# Fitting a minibinder to a Deinococcus GIY-YIG protein

The target is a GIY-YIG nuclease family protein from *Deinococcus*. Its binding site is a patch of helices and neighboring loops, where charged side chains mingle with hydrophobic ones.

Target sequence: MNAESGAQQKRVLFDTWMEAHRDFSAPLAMAGEPVDRRRFLARVASLTGQQRDDDYVYLLLERRPSEETPAYIGRAASPMRRWMEHLSGLASGTGDYLRWRTRLLREGHDTTRFDLELLVVGATHFLFPPLPGLPVTTEAVEDQLSNLAANAYPLRLLSHKSEGR

The binder has 79 residues, arranged as two helices joined by a long loop.

Starting binder: MTAKERQLKEWRAELDRLYDKILAILDRMAANGDSPAQNTADDHGDKVDPKASPDYREMVETVDKFEKLNKKVHALEAQ

Predicted structure:
């Protein structure tokens, strides 16, 4: 058994989970177009209003013609509030958002060539854990997805820096 | 117009007003150097810091009103 086989297997697991939860999607940006914050946040609010969970995992994806790659993974009780905060931070480019903004808007990535999409999946709507046999709490699912994404798409994730723990 | 359609129209107008209010608060916070990260007590931003600014508290309260109303809209649309 070799390490390449393990990395490919992790990619399959990540992509399988992502595809299974595809319907919980909110488009953030279309290639070559400015972000429509109102439409995006209205869709996020619609997703949470439909799911009616207490806690959510969210996954920011870069969608290219041949692949979808994760850009950011997190969790929140109110994805709408959290993403309003993130979008404000990206607009100002301060703190941790400077690296996010630089990656997404100016350095290393050409947002004119791919779409940005957010999956927002509530705690009672996980169809299965990303890693077979592991827990399905939002904290556990976030950790599993982050670990799979780091292995499947090395160097693609933006910082999900956490101040504690 | 049906009563349902009239109610939805009124609630959607209120959602738009709440949304604009939230954006105005966030713009004011940005102008004052008052970031959301300074106002939260946990890693993923769910818990409001006891010393959070008045603007941040108002933003959180306004989002809560928005989300509660949005829930009503979704429930009525599903009927």
């Amino acid at each position: 058994m070799n390490a390449e086989s393990g990395a490919q297997q992790k990619r399959v697991l990540f992509d399988t989970w992502m595809e299974a939860h595809r319907d919980f999607s909110a488009p953030l940006a279309m290639a070559g177009e400015p972000v429509d914050r109102r439409r995006f946040l209205a869709r996020v609010a619609s997703l949470t209003g439909q799911q009616r969970d207490d806690d959510y995992v969210y996954l920011l994806l870069e969608r290219r013609p041949s692949e979808e790659t994760p850009a950011y993974i997190g969790r929140a009780a109110s994805p709408m509030r959290r993403w309003m905060e993130h979008l404000s931070g990206l607009a100002s480019g301060t703190g941790d958002y400077l690296r996010w903004r630089t990656r997404l808007l100016r350095e290393g990535h050409d947002t004119t060539r791919f779409d940005l999409e957010l999956l927002v999946v509530g705690a009672t709507h996980f169809l299965f854990p990303p890693l077979p046999g592991l827990p399905v709490t939002t904290e556990a699912v976030e950790d599993q997805l982050s670990n799979l994404a780091a292995n499947a798409y090395p160097l693609r994730l933006l910082s999900h820096k956490s101040e504690g723990r | 117009m049906t009563a349902k359609e009239r109610q939805l129209k009124e609630w959607r107008a209120e959602l738009d007003r709440l949304y604009d209010k939230i954006l105005a608060i966030l713009d004011r916070m940005a102008a004052n150097g008052d970031s959301p990260a300074q106002n939260t007590a946990d890693d993923h931003g769910d818990k409001v810091d006891p010393k959070a600014s008045p603007d941040y508290r108002e933003m959180v309260e306004t989002v809560d009103k928005f989300e509660k109303l949005n829930k009503k809209v979704h429930a009525l649309e599903a009927q």

All structures and outcomes here are computed, and none has been measured. Each variant makes substitutions in the working design, the best binder so far, and is compared with it.

## The loop and the second helix

Is the variant with Asp43→His and Met59→Phe a weaker or stronger partner for the target? Stronger, the prediction says. In the loop, Asp43 touches target Ser162, whereas His43 lies against target Arg165 and hydrogen-bonds through its backbone to target Arg82. On the second helix, Phe59 keeps methionine's contacts with target Arg81 and Glu85 and adds Met84, a natural partner for an aromatic ring. Either change could be responsible, and both enter the working design.

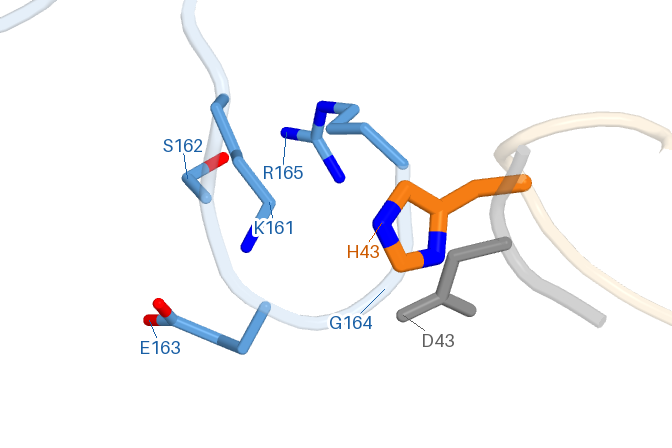
Asp43→His near target Ser162 and Arg165, with the old side chain gray, the new one orange and target residues blue. In every panel, a dashed line is a polar contact in that particular model; the discussion ignores those that don't recur across predictions.

How would binding shift if the binder took on Tyr56→Asn? It is predicted to weaken sharply. Tyr56, on the second helix, rests against target Glu85 and hydrogen-bonds to it. Asparagine is polar too, but probably too short: it finds no lasting contact, and the binder shifts on the target.

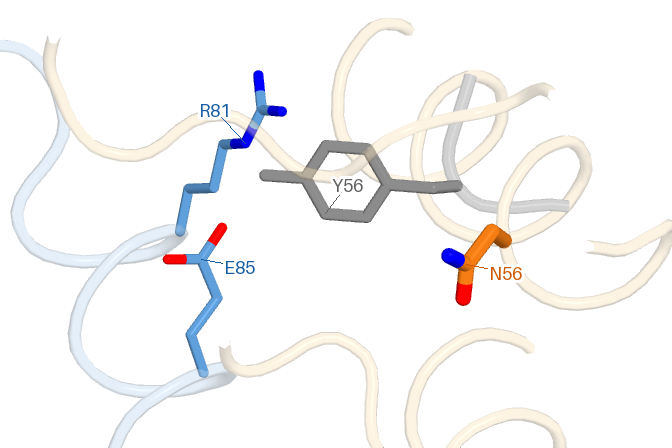
Tyr56→Asn beside target Arg81 and Glu85.

## Along both helices

Does pairing Leu23→Lys with Phe66→Leu reduce binding? Yes, predicted binding falls steeply. The binder settles into a different pose, with first-helix position 23 leaving target Arg37 to hydrogen-bond with target Ser46. On the second helix, Phe66 covers target Ala45 and Met80, while leucine only grazes that methionine. Lost hydrophobic contact on both helices may explain the rearrangement.

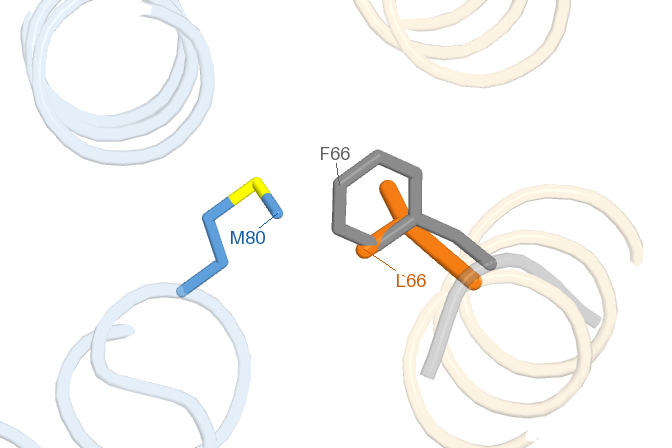
Phe66→Leu near target Met80, with the old binder overlaid on the new pose.

Do Leu26→Ile and His74→Ser make a weaker or stronger partner? Much weaker, according to the model. First-helix Leu26 sits against target Met84, but the differently branched isoleucine merely brushes target Arg37 and Ser88. Near the second helix's end, Ser74 hydrogen-bonds to the backbone of target Gly49, replacing a ring that lies across target Gly49 and Gln50. The new bond seems poor compensation for the lost packing.

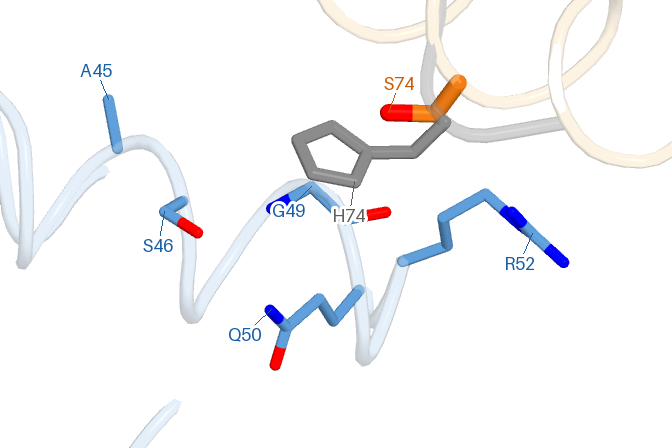
His74→Ser near target Ser46, Gly49 and Gln50.

What would His43→Gln together with Phe59→His do to binding? A large loss is predicted. Gln43 gives up the loop's contacts with target Arg82 and Arg165. His59 gains a hydrogen bond to target Glu85 but loses target Met84, hinting that a nonpolar ring suits this spot better.

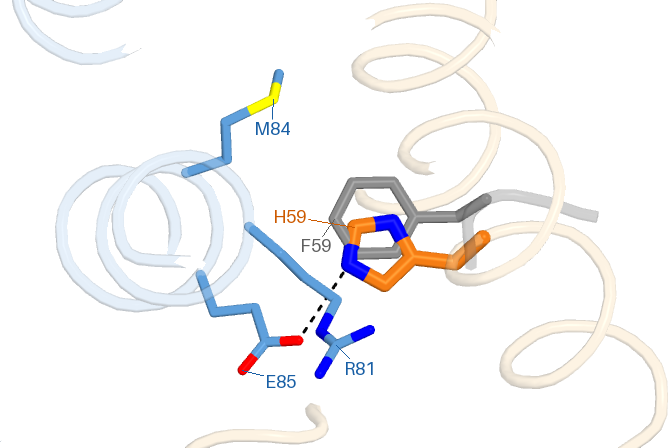
Phe59→His beside target Arg81, Met84 and Glu85.

Does Glu67→Ile reduce binding? Yes, modelled binding drops a long way. Glu67, on the second helix, hydrogen-bonds to target Ser78. Isoleucine's side chain cannot do that and scarcely reaches the serine. Binder Tyr19 and Lys71 also lose their respective contacts with target Met80 and Arg52.

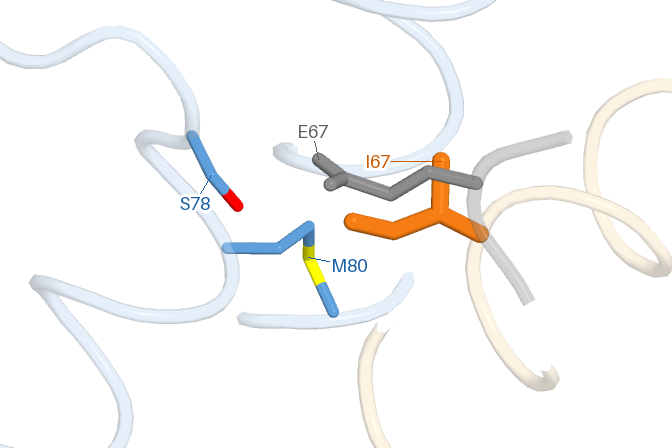
Glu67→Ile near target Ser78 and Met80.

Is the Glu67→Arg variant a weaker or stronger partner? Far weaker in the prediction, which cannot place the binder reliably enough to read its contacts. Plausibly, target Ser78 loses its hydrogen-bond acceptor, and a positive charge is unwelcome on this arginine-rich surface.

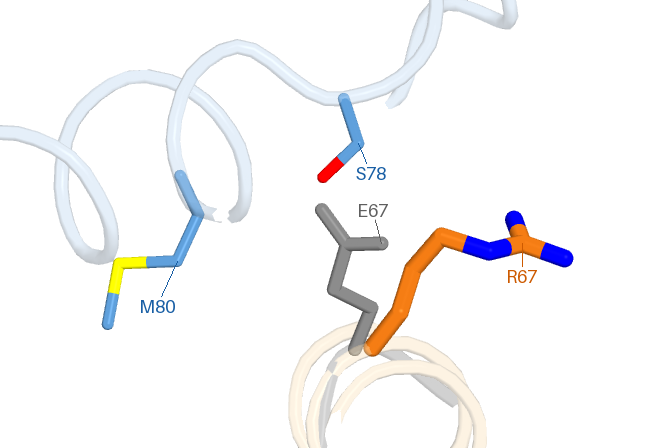
Glu67→Arg near target Ser78 and Met80, with the variant overlaid on the earlier pose.

How would binding respond to Tyr19→Arg plus Leu23→Trp? It is expected to strengthen. On the first helix, Tyr19 lies against target Arg38, Leu41, Met80 and Met84 and hydrogen-bonds to the target backbone. Arg19 keeps none of this. One turn along, however, Trp23 spans target Arg37, Arg38, Leu41 and Met84, where leucine reaches only the first of these. The broad indole appears to take over tyrosine's role, and both substitutions are carried forward.

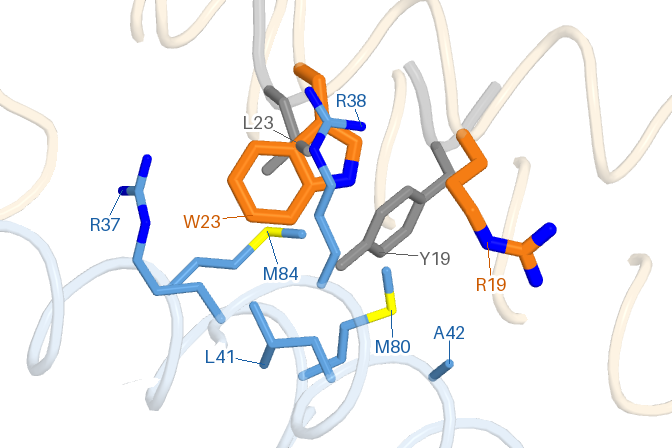
Tyr19→Arg and Leu23→Trp near target Arg37, Arg38, Leu41 and Met84.

## The long loop and the second helix's rings

Does Pro36→Arg reduce binding? Yes, the model says it does. This loop proline nestles against target Glu85 and Ser88. Arginine might seem a good match for the glutamate, yet it makes no stable contact. Proline's compact, rigid shape probably counts for more than charge here.

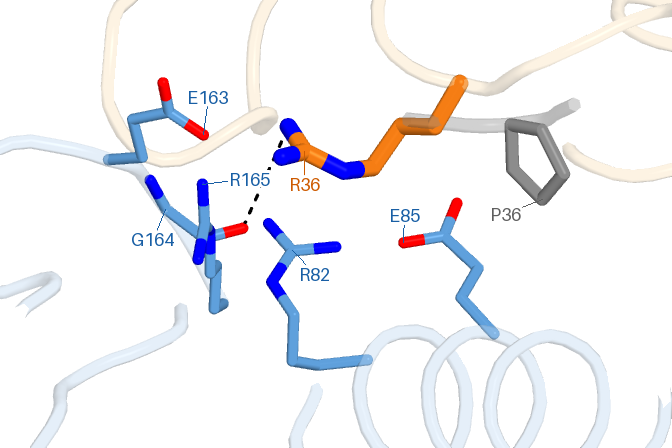
Pro36→Arg with target Arg82, Glu85 and Arg165, the old binder overlaid on the new pose.

Is a binder carrying Ser35→His and His44→Met weaker or stronger? Weaker, by prediction. Ser35 skims target Ser88, while His35 leans on target Thr94. Position 44 has no persistent contact in either model. The loop gains backbone hydrogen bonds elsewhere and binder Ala75 loses target Arg52, so the contacts offer no clear explanation.

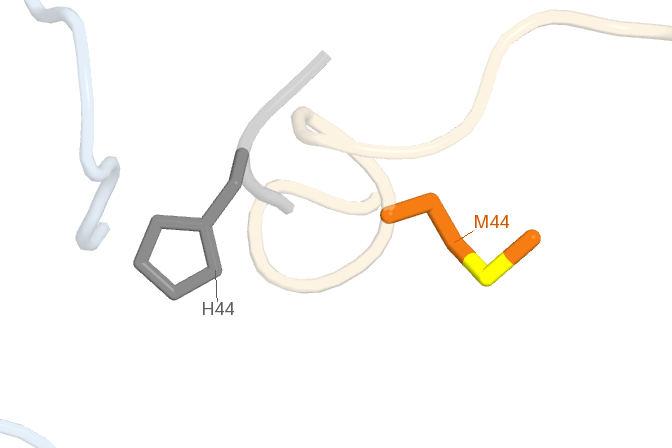
His44→Met, with the old binder overlaid on the new pose and no target residue close enough to draw.

How would binding shift with Ala41→Ser and Phe59→Tyr? It is predicted to weaken greatly. Ser41 makes only glancing loop contacts with target Arg82 and Asp96, where alanine has no steady partner. Tyr59 hydrogen-bonds to target Glu85 but loses target Met84, and binder Tyr56 loses its own bond to that glutamate. This echoes His59, although neither polar ring is tested alone.

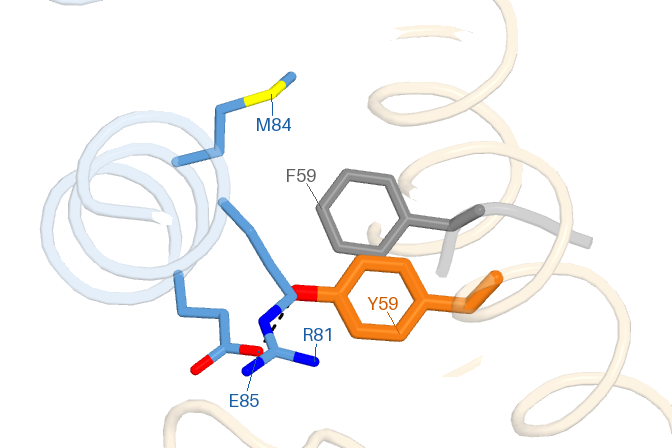
Phe59→Tyr beside target Arg81, Met84 and Glu85.

Do Pro36→His and His43→Ile together reduce binding? Yes, the computed loss is large. His36 retains proline's contact with target Glu85 but not with target Ser88. Ile43 just brushes target Arg82, replacing a histidine with no settled contact in this comparison. Binder Val60 also parts from target Arg81, but these modest changes hardly explain so large a drop.

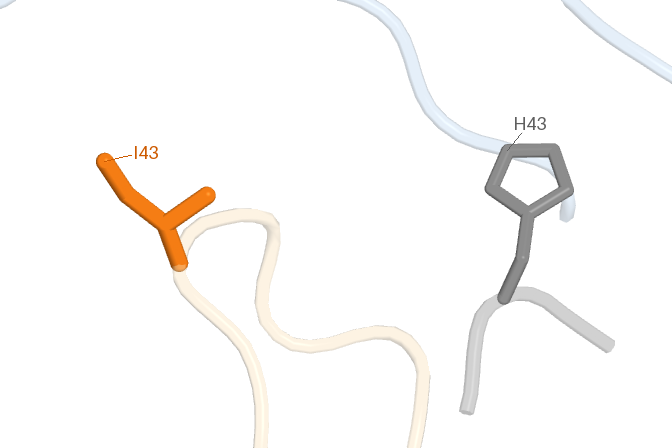
His43→Ile, with the old binder overlaid on the new pose and no target residue within drawing range.

Does combining Ser35→Ala with Phe66→Leu give a weaker or stronger partner? A far weaker one is predicted. Position 35 swaps a faint contact with target Ser88 for another with target Thr94. Leu66 still meets target Met80 but misses target Ala45. Both variants containing Leu66 fare badly, suggesting that the larger ring is needed to bridge those residues.

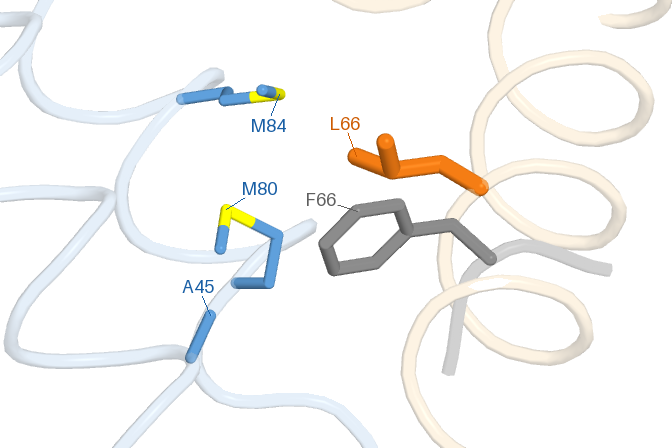
Phe66→Leu near target Ala45, Met80 and Met84.

## The first helix and the tip of the second

What happens to binding with Ile22→Gly? It strengthens in the model. First-helix Ile22 presses on target Met84, which glycine hardly reaches. Neighboring Trp23 trades target Arg38 for target Leu87, and binder His44 gains a backbone hydrogen bond to target Arg82. Removing bulk may let the tryptophan settle onto a more hydrophobic surface. Gly22 joins the working design.

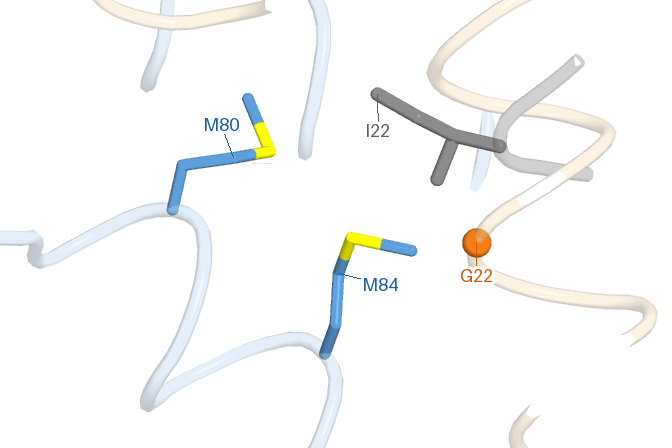
Ile22→Gly beside target Met80 and Met84.

Does His74→Tyr reduce binding? No, predicted binding holds about level. Tyrosine keeps histidine's contacts with target Ser46 and Gly49, adds a hydrogen bond to that serine and reaches target Gln50. Either ring seems to cover this patch adequately, and the working design retains His74.

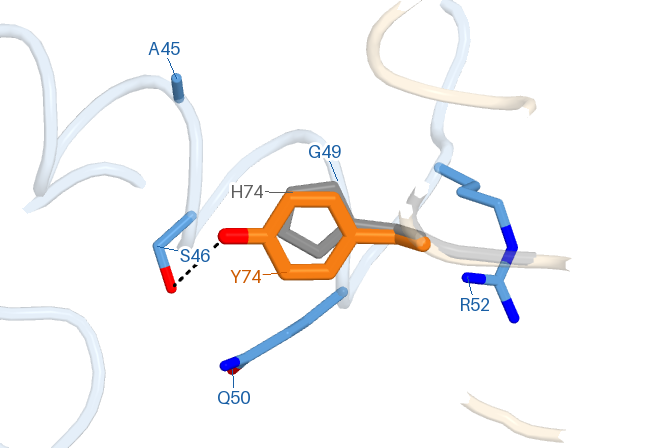
His74→Tyr near target Ser46, Gly49 and Gln50.

## The loop's far end and the first helix

Is the variant with His43→Asp and Asp46→Asn weaker or stronger? Weaker, the model suggests. Position 43 loses its contact with target Lys161. Asp46, despite lying near target Asp55, forms a salt bridge with target Arg81 and a hydrogen bond to the backbone of target Ala77. Neutral asparagine keeps neither, and binder His44 lets go of target Arg75 and Arg82. The charge at position 46 may help anchor the loop.

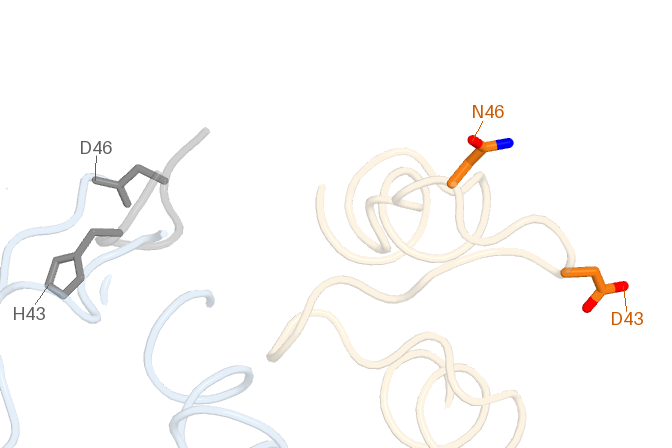
His43→Asp and Asp46→Asn, with the old binder overlaid on the new pose and no target residue near enough to show.

How would binding shift if the binder took on Gly22→Ala and His43→Asp? It is expected to stay about the same. Alanine's methyl group restores packing against target Met84, while Asp43 leaves target Lys161 and grazes target Arg82. Unless the two effects cancel, this points to Asn46 as the previous variant's likelier problem. The working design is unchanged.

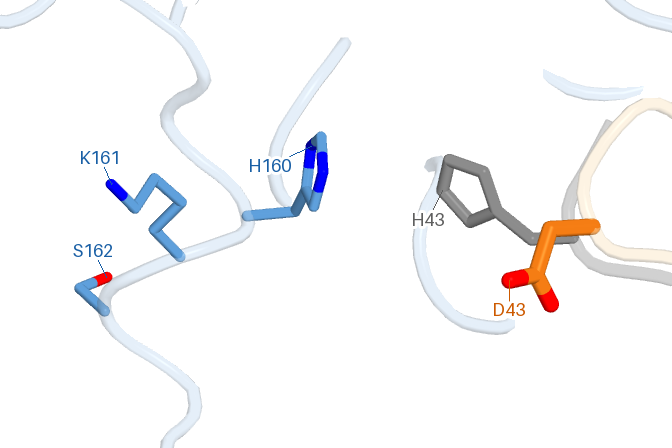
His43→Asp near target His160, Lys161 and Ser162.

Does Gly22→Tyr with His43→Ile reduce binding? Yes, computed binding declines. Tyr22 lies against target Met80 and Met84, while binder Trp23 loses target Met84 and Leu87 and returns to target Arg38. Ile43 exchanges contact with target Lys161 for a backbone hydrogen bond to target Arg82. Tyrosine may crowd out the tryptophan, though isoleucine could share the blame.

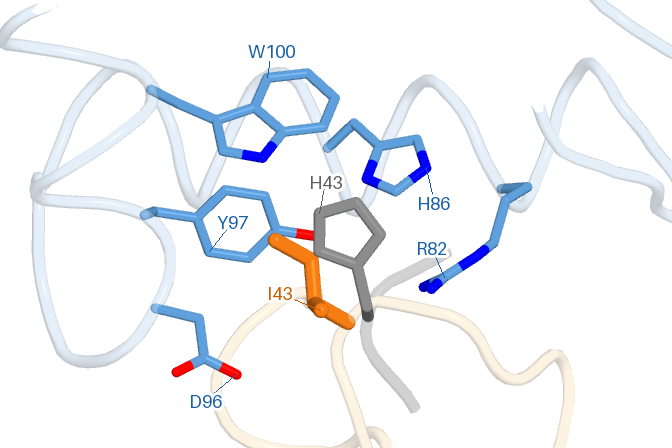
His43→Ile with target Arg82, His86 and Tyr97, the old binder overlaid on the new pose.

## The whole interface

The best design overall carries Tyr19→Arg, Ile22→Gly, Leu23→Trp, Asp43→His and Met59→Phe, and is predicted to bind far better than the start.

Final binder: MTAKERQLKEWRAELDRLRDKGWAILDRMAANGDSPAQNTADHHGDKVDPKASPDYREFVETVDKFEKLNKKVHALEAQ

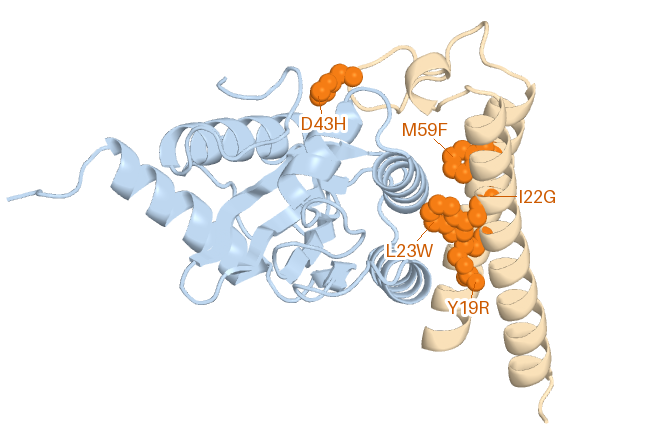
The final complex, with the target pale blue, the binder pale orange and side chains that differ from the start as orange spheres.

The predictions favor large aromatic side chains over the target's hydrophobic patch. Binder Trp23 covers target Leu41, Met84 and Leu87, Phe59 and Leu26 also meet target Met84, and Phe66 bridges target Ala45 and Met80. A small residue at binder position 22 appears to leave room for the tryptophan.

Around this core, they favor well-matched polar partners: Tyr56 for target Glu85, Glu67 for target Ser78, and probably Asp46 for target Arg81. Proline suits binder position 36, and either histidine or tyrosine serves at 74.

The clearest changes to avoid are shortening Tyr56 to asparagine, making Glu67 hydrophobic or positive, and replacing Pro36 with arginine. Paired substitutions also argue, less directly, against polar rings at 59, leucine at 66 and a neutral residue at 46. On this target, a new hydrogen bond seldom appears to repay the loss of good hydrophobic packing.